# Designing an antibody Fv against a bacteriophage head-tail adaptor

Target, a bacteriophage head-tail adaptor from Eubacteriales (possibly one domain of it): MDRSEIAVLIGKTYKEDAIGQRIASETKREVFCSIGSISGSEKLEAGRNGITAEYKLSMFQPDYQGEEIVEIAGRRYAVYRTYQARNDTMELYLEVKAGA

Starting Fv, with VH and VL each numbered sequentially: VH: DVQLQESGPSLVKPSQTLSLTCSVTGDSITTRIWSWIRKFPGNRLEYMGYVDTRGKTYYNPSLKSRISITRDTSKNQYYLDLNSVTTEDTATYYCANLLGDYWGQGTLVTVSA VL: DIVLTQSPATLSVTPGNSVSLSCRASQSVSIYLHWYQQKSHESPRLLIKFATQRLSGIPSRFSGSGSGTDFTLSINSVETEDFGMYFCQQLSSRPYTFGGGTKLEIK

Predicted complex (target, then binder):
């Protein structure tokens, strides 16, 4: 699989400020990936759950750390499900979120 | 928050190896794809290559037999080695992430006898 | 290699006027084109990513347009701090080549 496209995985970390409050901040991790179409059956199943499936992203599975937001060409998508495929591949199934 | 800084010699003799270090602060170097880019006199920019989050590299074919990019995750640094330099390798060398939102300040390397 | 041709090479403008800078690719790069500003003795500064997306902190007078092979950076009402070099870079195909640049200078 040629993983020549670039995505940014968006995660969260928490740290305490000077008075002990937890403050969330984003982490960003760049990965090579491939971007593909969603199958018709996947689109229908996601639609039954109110999800507008947009892309399937395939990446090297050990690089994935469970991030729930992915940025592709500057636009953010939510990961609505994942699938660990063969050959060290993680598939992320992506929907468009409002305000992305 | 992420900051990059190039370091290394400013003068290198022909036929020697040009060796530069990029020091990264504000994030782990394992989270991004890191590039070397150089700017020749006359404002021509050349993309030299990258090292990715797994330590795999890409080198511009124009430099492939001469270039090496490595990293040391414990020091949060990545490196450029360019072998067998000539005066045509005189340039300002930049480290940057692949997507281009973070750049070092640049370091001028002059190749002369 | 994908060649990016920037024109004009030099653009002289009086502050307050608007300009457009061109970048043309030798083959389609889709939307994978970035615009940078570089002032004397500074590193490049990313202004526009993916053809049209202005980075946070970049003044709204900067805008990008185009896709495929023809791209434009527009600067409405040029300010004195805008003078310097402008480069495009494609991220469609390795090596990720740069254009030859446009120098924006005071008229």
């Amino acid at each position: 699989m040629d993983r020549s496209e670039i995505a940014v995985l968006i995660g969260k970390t928490y740290k305490e400020d000077a008075i002990g409050q937890r403050i969330a901040s984003e982490t960003k991790r760049e990965v090579f990936c491939s971007i593909g179409s969603i199958s018709g059956s996947e689109k229908l199943e996601a639609g039954r759950n109110g999800i507008t499936a947009e892309y399937k992203l395939s990446m090297f599975q050990p690089d994935y750390q469970g991030e729930e937001i992915v940025e592709i060409a500057g636009r953010r998508y939510a990961v609505y499900r994942t699938y660990q495929a063969r050959n060290d591949t993680m598939e992320l199934y992506l929907e468009v979120k409002a305000g992305a | 928050d992420v900051q990059l800084q190039e370091s290394g010699p400013s003068l290198v003799k022909p036929s020697q190896t040009l060796s530069l270090t990029c020091s990264v602060t504000g994030d782990s170097i394992t989270t991004r794809i890191w590039s070397w880019i150089r700017k020749f006199p006359g404002n021509r920019l050349e993309y030299m290559g990258y090292v990715d989050t797994r330590g795999k590299t890409y080198y511009n074919p124009s430099l492939k037999s001469r270039i090496s990019i490595t990293r040391d995750t414990s020091k949060n640094q990545y490196y450029l080695d360019l072998n067998s330099v000539t005066t045509e390798d005189t340039a300002t060398y930049y480290c940057a992430n692949l997507l281009g939102d973070y750049w070092g300040q640049g370091t001028l390397v002059t190749v002369s006898a | 290699d994908i060649v990016l041709t920037q024109s004009p090479a030099t653009l002289s403008v009086t502050p307050g006027n608007s300009v457009s800078l061109s970048c043309r690719a030798s083959q389609s790069v889709s939307i994978y084109l970035h615009w940078y500003q570089q002032k004397s003795h500074e590193s490049p500064r990313l202004l526009i990513k993916f053809a049209t997306q202005r980075l946070s902190g970049i003044p709204s007078r900067f805008s990008g347009s185009g896709s495929g092979t023809d791209f434009t950076l527009s600067i409405n009402s040029v300010e004195t701090e805008d003078f310097g070099m402008y480069f495009c870079q494609q991220l469609s195909s390795r090596p990720y080549t740069f254009g030859g640049g446009t120098k924006l200078e005071i008229k």

All structures and binding changes here are computed predictions, not experimental observations.

## VL Y32->K

Q: If the starting design acquires VL Y32->K, which way does predicted binding move?

A: Upward. In CDR-L1, Y32 only grazes target A73, whereas lysine forms a salt bridge with target E5. Trading a marginal contact for a charge pair probably explains the gain. This variant becomes the best design so far.

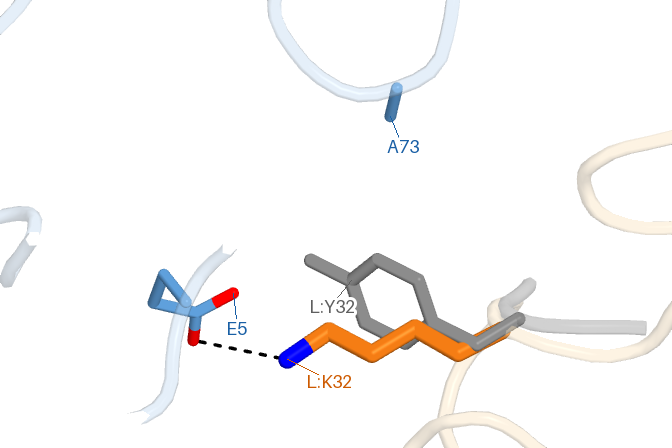
VL Y32->K near target E5 and A73, with the old side chain gray, the new one orange and target residues blue. These views use one predicted model apiece and draw its polar contacts as dashes; the discussion ignores those that don't recur across predictions.

## VH T53->F

Q: Is VH T53->F likely to compromise the hold on the target?

A: Yes, severely, with no reliable complex predicted. T53 in CDR-H2 lies just within reach of target E30 and D63. A large aromatic ring may simply not fit there. The change is dropped.

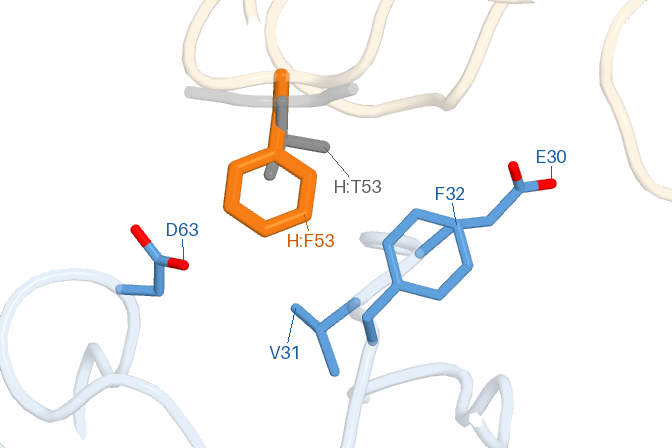
VH T53->F near target E30, V31, F32 and D63.

## VH I33->V + VH L99->F

Q: Which word suits the predicted binding of VH I33->V + VH L99->F, stronger or weaker?

A: Weaker, by far, and the binder's placement becomes uncertain. I33 in CDR-H1 rests against target E30 and F32 and makes a backbone hydrogen bond to E30. L99 in CDR-H3 meets target I6 and E30. Valine could leave a gap and phenylalanine could crowd its neighbors, but this pair cannot separate the effects. Neither is kept.

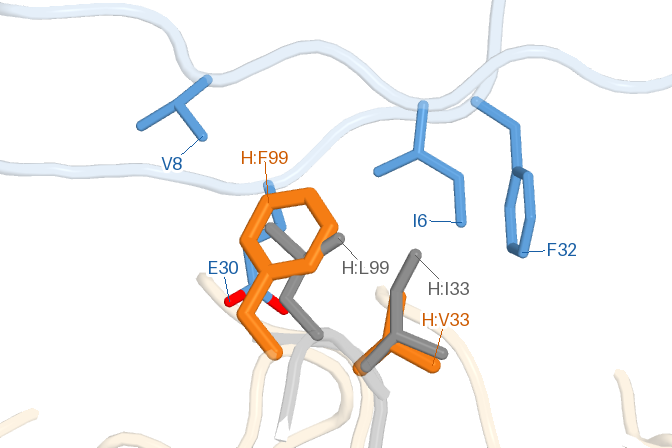
VH I33->V + VH L99->F near target I6, V8, E30 and F32.

## VH R32->L + VH L99->I

Q: Is VH R32->L + VH L99->I predicted to be harmful or helpful?

A: Harmful, apparently. Leucine at VH 32 still touches target E30 but cannot make arginine's salt bridge to it. I99 keeps the contacts with target I6 and E30 and adds a backbone hydrogen bond to E30, while VL K49 gains a salt bridge with target E71. The lost E30 charge pair plausibly outweighs these gains, though isoleucine may also contribute. Both changes are discarded.

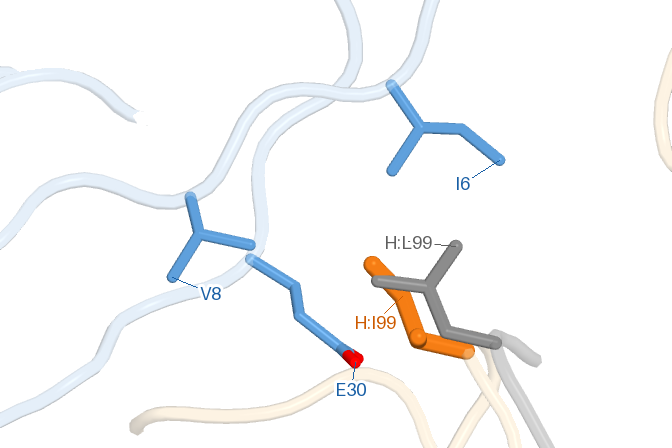
VH L99->I near target I6, V8 and E30.

## VH T31->R + VH D101->Y

Q: Following VH T31->R + VH D101->Y, how does the binder compare with the best design so far?

A: It is predicted to bind far worse, with no dependable docking. T31 in CDR-H1 lies against target R29 and hydrogen-bonds to E30, backbone to backbone, so arginine here could face a like charge. D101 in CDR-H3 sits near target E30, and tyrosine would remove that repulsion but add bulk. Either change could be responsible, and neither stays.

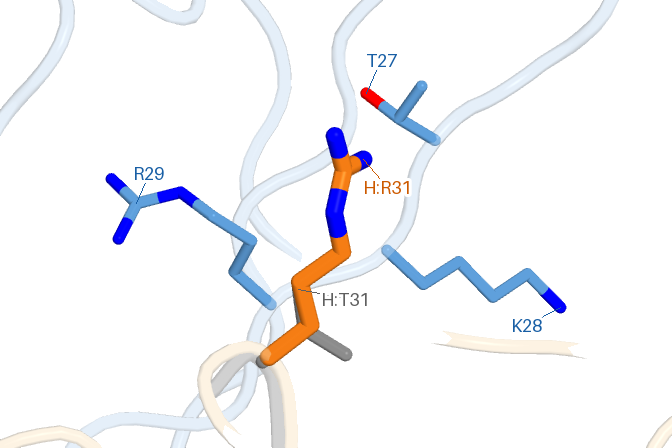
VH T31->R near target T27, K28 and R29, with the variant laid onto the earlier design's pose.

## VH Y50->L

Q: Suppose the best design so far takes on VH Y50->L. Where does predicted binding go?

A: Probably nowhere. Tyrosine and leucine at this CDR-H2 position both sit against target F32, which suggests that the contact needs no aromatic partner. Y50 stays for now.

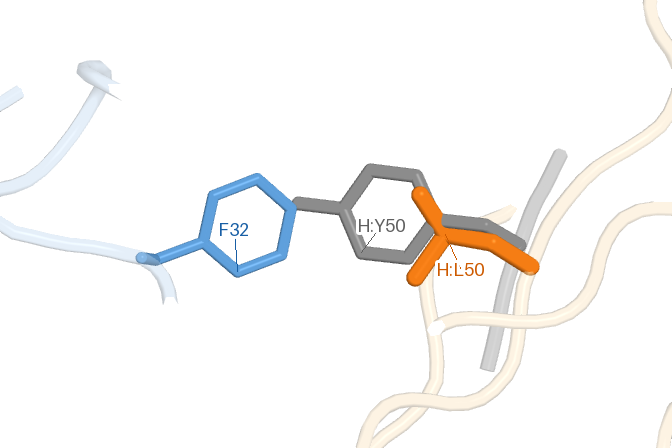
VH Y50->L beside target F32.

## VH T31->G + VH Y50->N

Q: Would VH T31->G + VH Y50->N loosen the modelled grip on the target?

A: Unlikely; it stays about the same. Glycine loses the contact with target R29 but keeps the backbone bond to E30, which needs no side chain. N50 only brushes target F32. Elsewhere, VH I33 gains contact with target V31, and VH R54 loses its packing with target D63. The losses seem either cheap or offset, and the pair is not adopted.

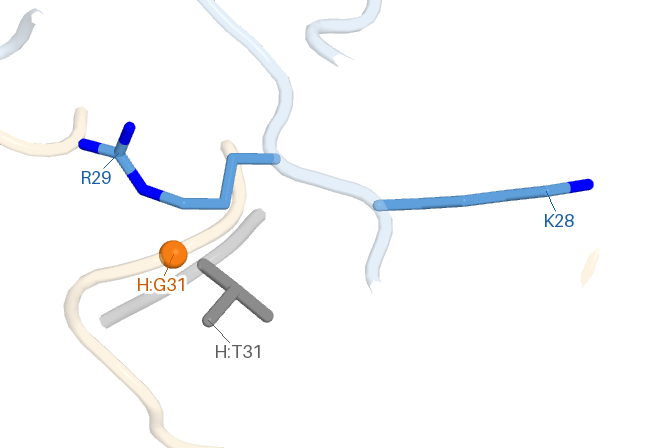
VH T31->G near target K28 and R29.

## VL Y96->G

Q: Is the VL Y96->G variant a stronger or a weaker binder in the prediction?

A: Much weaker, with no trustworthy binding arrangement. Y96 in CDR-L3 makes only slight contact with target F32, too little to explain this result. The ring may support neighboring loops, or glycine may make its own loop too flexible. Y96 is retained.

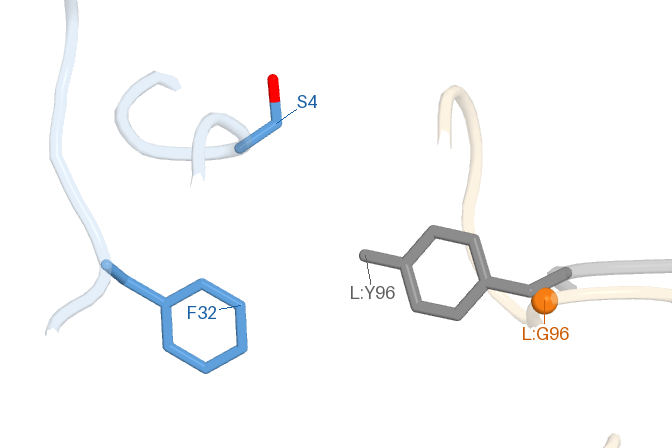
VL Y96->G near target S4 and F32.

## VH T31->F

Q: Does VH T31->F harm or help predicted binding?

A: Neither, apparently. Like threonine, phenylalanine lies against target R29 and preserves the backbone bond to E30. The position seems to have room for a ring without benefiting from it here, so the change is set aside.

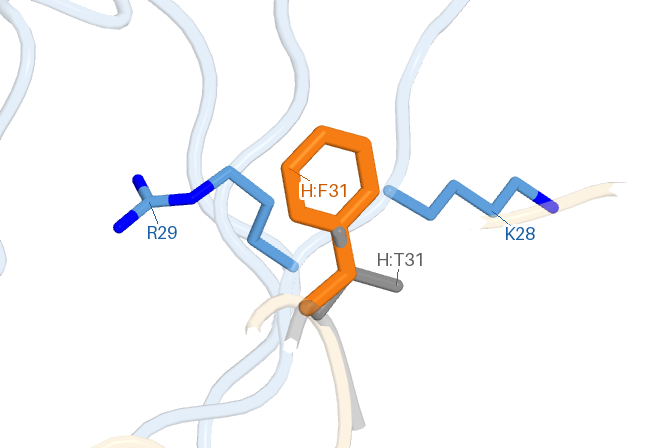
VH T31->F near target K28 and R29.

## VH D27->E + VH L99->H

Q: With VH D27->E + VH L99->H, how does the binder measure up to the best design so far?

A: It is expected to bind far worse, and its position on the target is unresolved. D27 in CDR-H1 has only a glancing contact with target K28, and glutamate preserves its charge. Histidine puts a polar ring where L99 meets target I6 and E30. That makes it the likelier cause, though it is not tested alone. Both are dropped.

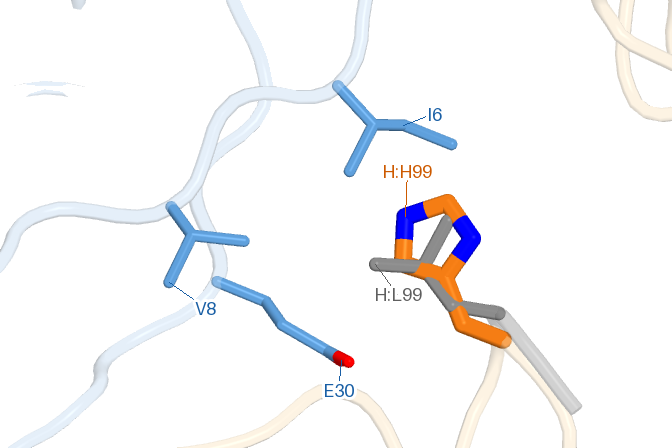
VH L99->H near target I6, V8 and E30.

## VH L99->F

Q: If the best design so far acquires only VH L99->F, which way does predicted binding move?

A: Sharply downward, again without a credible complex. This change is therefore enough to account for the earlier result with VH I33->V, leaving valine's effect unknown. Leucine and isoleucine both fit against target I6 and E30, while every variant with a ring here loses its placement, suggesting a tight space. L99 stays.

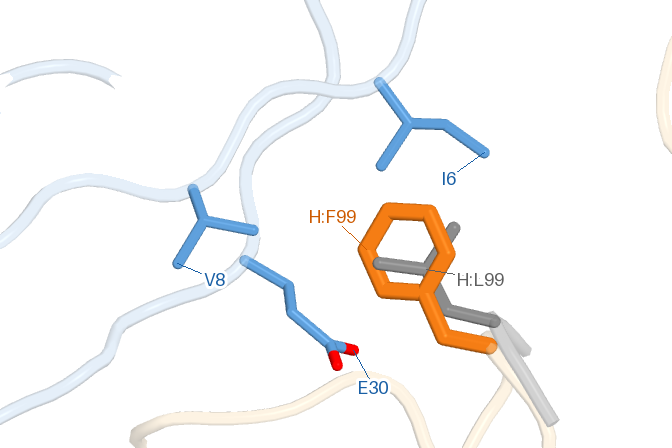
VH L99->F near target I6, V8 and E30.

## VH T31->D + VL Q53->S

Q: Is VH T31->D + VL Q53->S expected to compromise the hold on the target?

A: No, it probably stays level. D31 keeps the contact with target R29 and the backbone bond to E30, but forms no salt bridge. In CDR-L2, serine preserves Q53's hydrogen bond to the backbone of target A73 while losing contact with G74. VL K49 gains a salt bridge with target E71. These shifts may cancel, and neither change is carried forward.

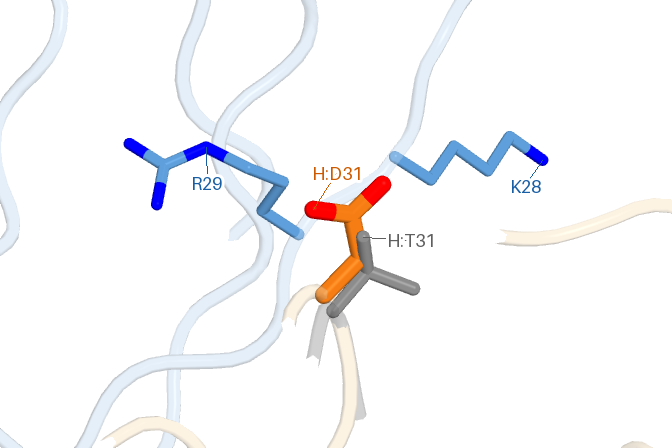
VH T31->D near target K28 and R29.

## VH T53->S + VH L98->V

Q: Stronger or weaker: which describes the predicted binding of VH T53->S + VH L98->V?

A: Stronger. S53 keeps threonine's faint contacts with target E30 and D63 and adds one with V31. In CDR-H3, L98 touches target I6 and F32, whereas valine retains only I6. The contacts do not readily explain the gain, though smaller side chains may let the loops settle more comfortably. The pair is carried forward into the new best design so far.

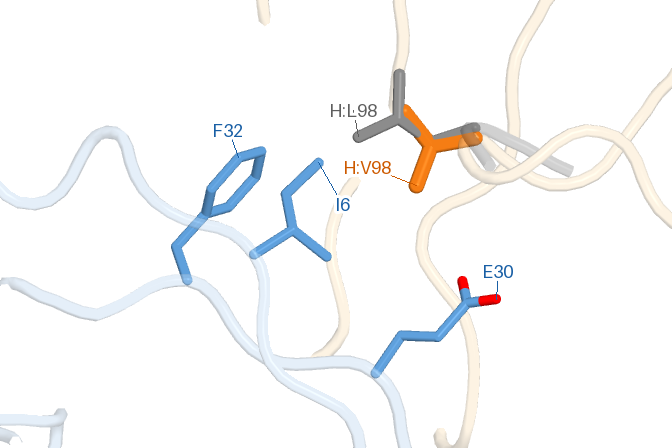
VH L98->V near target I6, E30 and F32.

## VH T31->F + VH Y50->L

Q: Is VH T31->F + VH Y50->L harmful or helpful in the prediction?

A: Helpful, apparently, although each was neutral alone in an earlier design. F31 keeps the contact with target R29 and the backbone bond to E30, and L50 still meets target F32. With the same partners as before, the benefit may come from a subtler fit between the two changes, or with the newly acquired VH S53 and V98. Both join the best design so far.

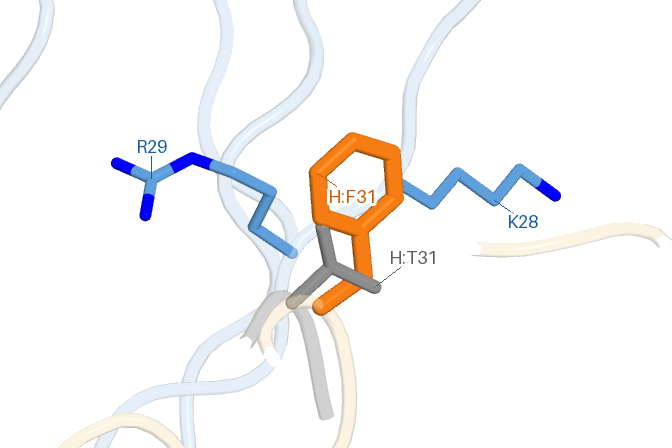
VH T31->F near target K28 and R29.

## VH F31->N + VH V98->L

Q: After VH F31->N + VH V98->L, how does the binder compare with the best design so far?

A: It is predicted to bind worse. N31 preserves the contact with target R29 and the backbone bond to E30, and L98 regains target F32 alongside I6. An extra contact thus does not guarantee improvement. The result fits a preference for valine at VH 98, but losing the ring at VH 31 could also matter. F31 and V98 remain.

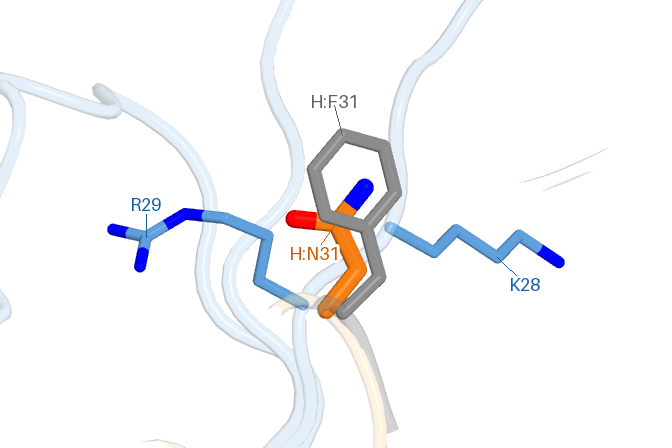
VH F31->N near target K28 and R29.

## VH R54->K

Q: Imagine the best design so far with VH R54->K. Which direction does predicted binding take?

A: Probably neither; it stays flat. R54 in CDR-H2 lies against target F60 and D63. Lysine keeps the positive charge and the F60 contact but no longer packs with D63, so that packing appears dispensable. R54 is kept.

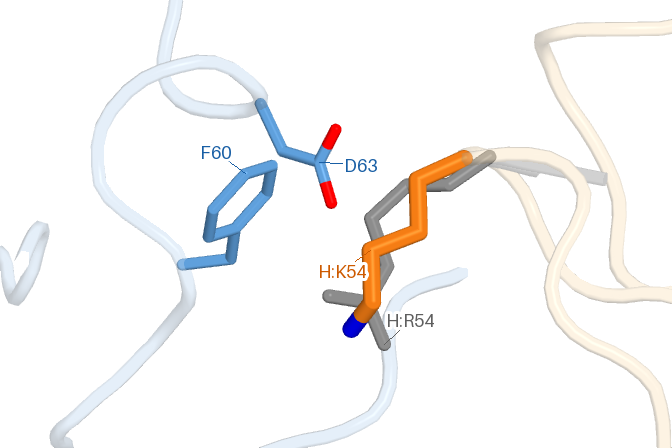
VH R54->K near target F60 and D63.

## VH F31->A + VH R32->A

Q: Would VH F31->A + VH R32->A undermine the predicted hold on the target?

A: Yes, greatly, and the binder docks differently. The contact with target R29 disappears, along with the backbone bond and salt bridge to E30. A31 now meets target R3, and A32 skims target S4. Since an earlier variant tolerates glycine at VH 31, losing R32 is the more plausible cause, though it is not isolated. Neither alanine is kept.

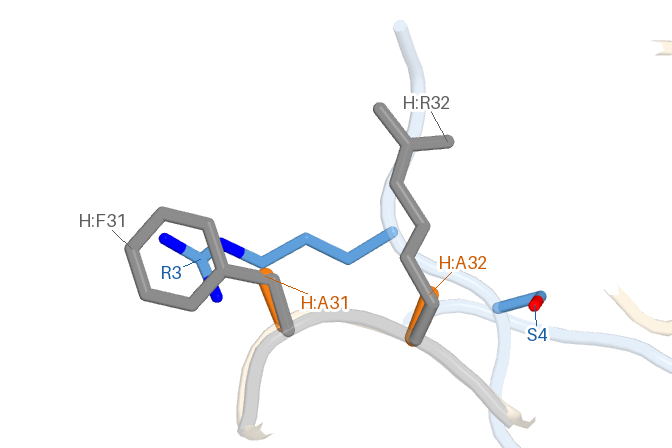
VH F31->A + VH R32->A near target R3 and S4, with the old binder laid onto the new pose.

## VH L50->W + VH R54->L

Q: Is predicted binding stronger or weaker with VH L50->W + VH R54->L?

A: Far weaker, and the binder shifts to another pose. Position 50 trades target F32 for I6, while position 54 leaves target F60 and D63 and only just reaches E5. Tryptophan may be too bulky beside F32, and leucine removes a positive charge near D63. Their effects cannot be separated, and both are discarded.

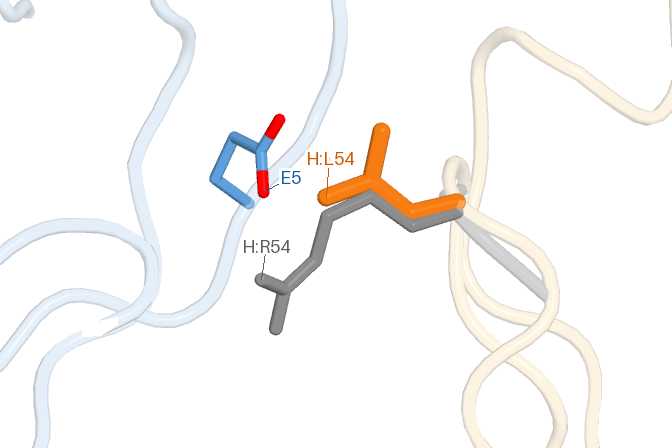
VH R54->L near target E5, with the old binder laid onto the new pose.

## What the predictions favor

The best design overall carries VH T31->F + VH Y50->L + VH T53->S + VH L98->V + VL Y32->K. It is predicted to bind far better than the start, with a confidently modelled interface.

Final sequences: VH: DVQLQESGPSLVKPSQTLSLTCSVTGDSITFRIWSWIRKFPGNRLEYMGLVDSRGKTYYNPSLKSRISITRDTSKNQYYLDLNSVTTEDTATYYCANVLGDYWGQGTLVTVSA VL: DIVLTQSPATLSVTPGNSVSLSCRASQSVSIKLHWYQQKSHESPRLLIKFATQRLSGIPSRFSGSGSGTDFTLSINSVETEDFGMYFCQQLSSRPYTFGGGTKLEIK

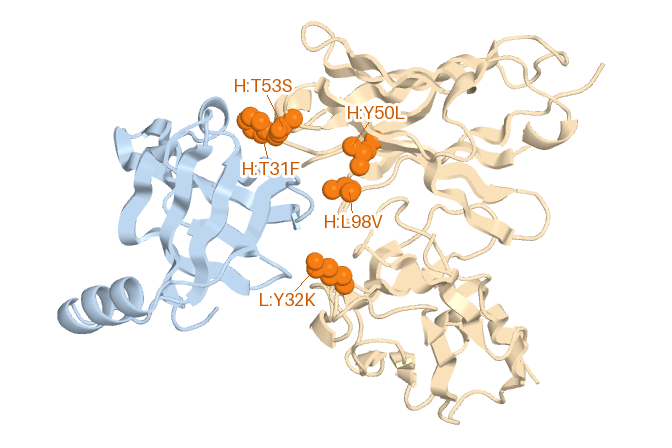
The whole final complex, with the target pale blue, the binder pale orange and side chains that differ from the start as orange spheres.

The modelled interface centers on target E30, which receives backbone hydrogen bonds from VH 31 and I33, a hydrogen bond from VH N97 and a salt bridge from VH R32. The predictions favor keeping that arginine and placing lysine at VL 32 to pair with target E5.

Around target I6 and F32, they favor moderately sized aliphatic side chains: VH I33, L50, V98 and L99. A small residue suits VH 53, and either arginine or lysine suits VH 54 near target F60 and D63. VH 31, beside target R29, accepts varied side chains, with phenylalanine favored in combination with L50. At target A73 and G74, VL F50 supplies packing and VL Q53 hydrogen-bonds to the A73 backbone.

The predictions argue against rings at VH 53 and VH 99, and against stripping VL Y96 to glycine despite its slight target contact. VH T31->R + VH D101->Y and VH L50->W + VH R54->L are also best avoided, although the evidence applies only to each pair as a whole.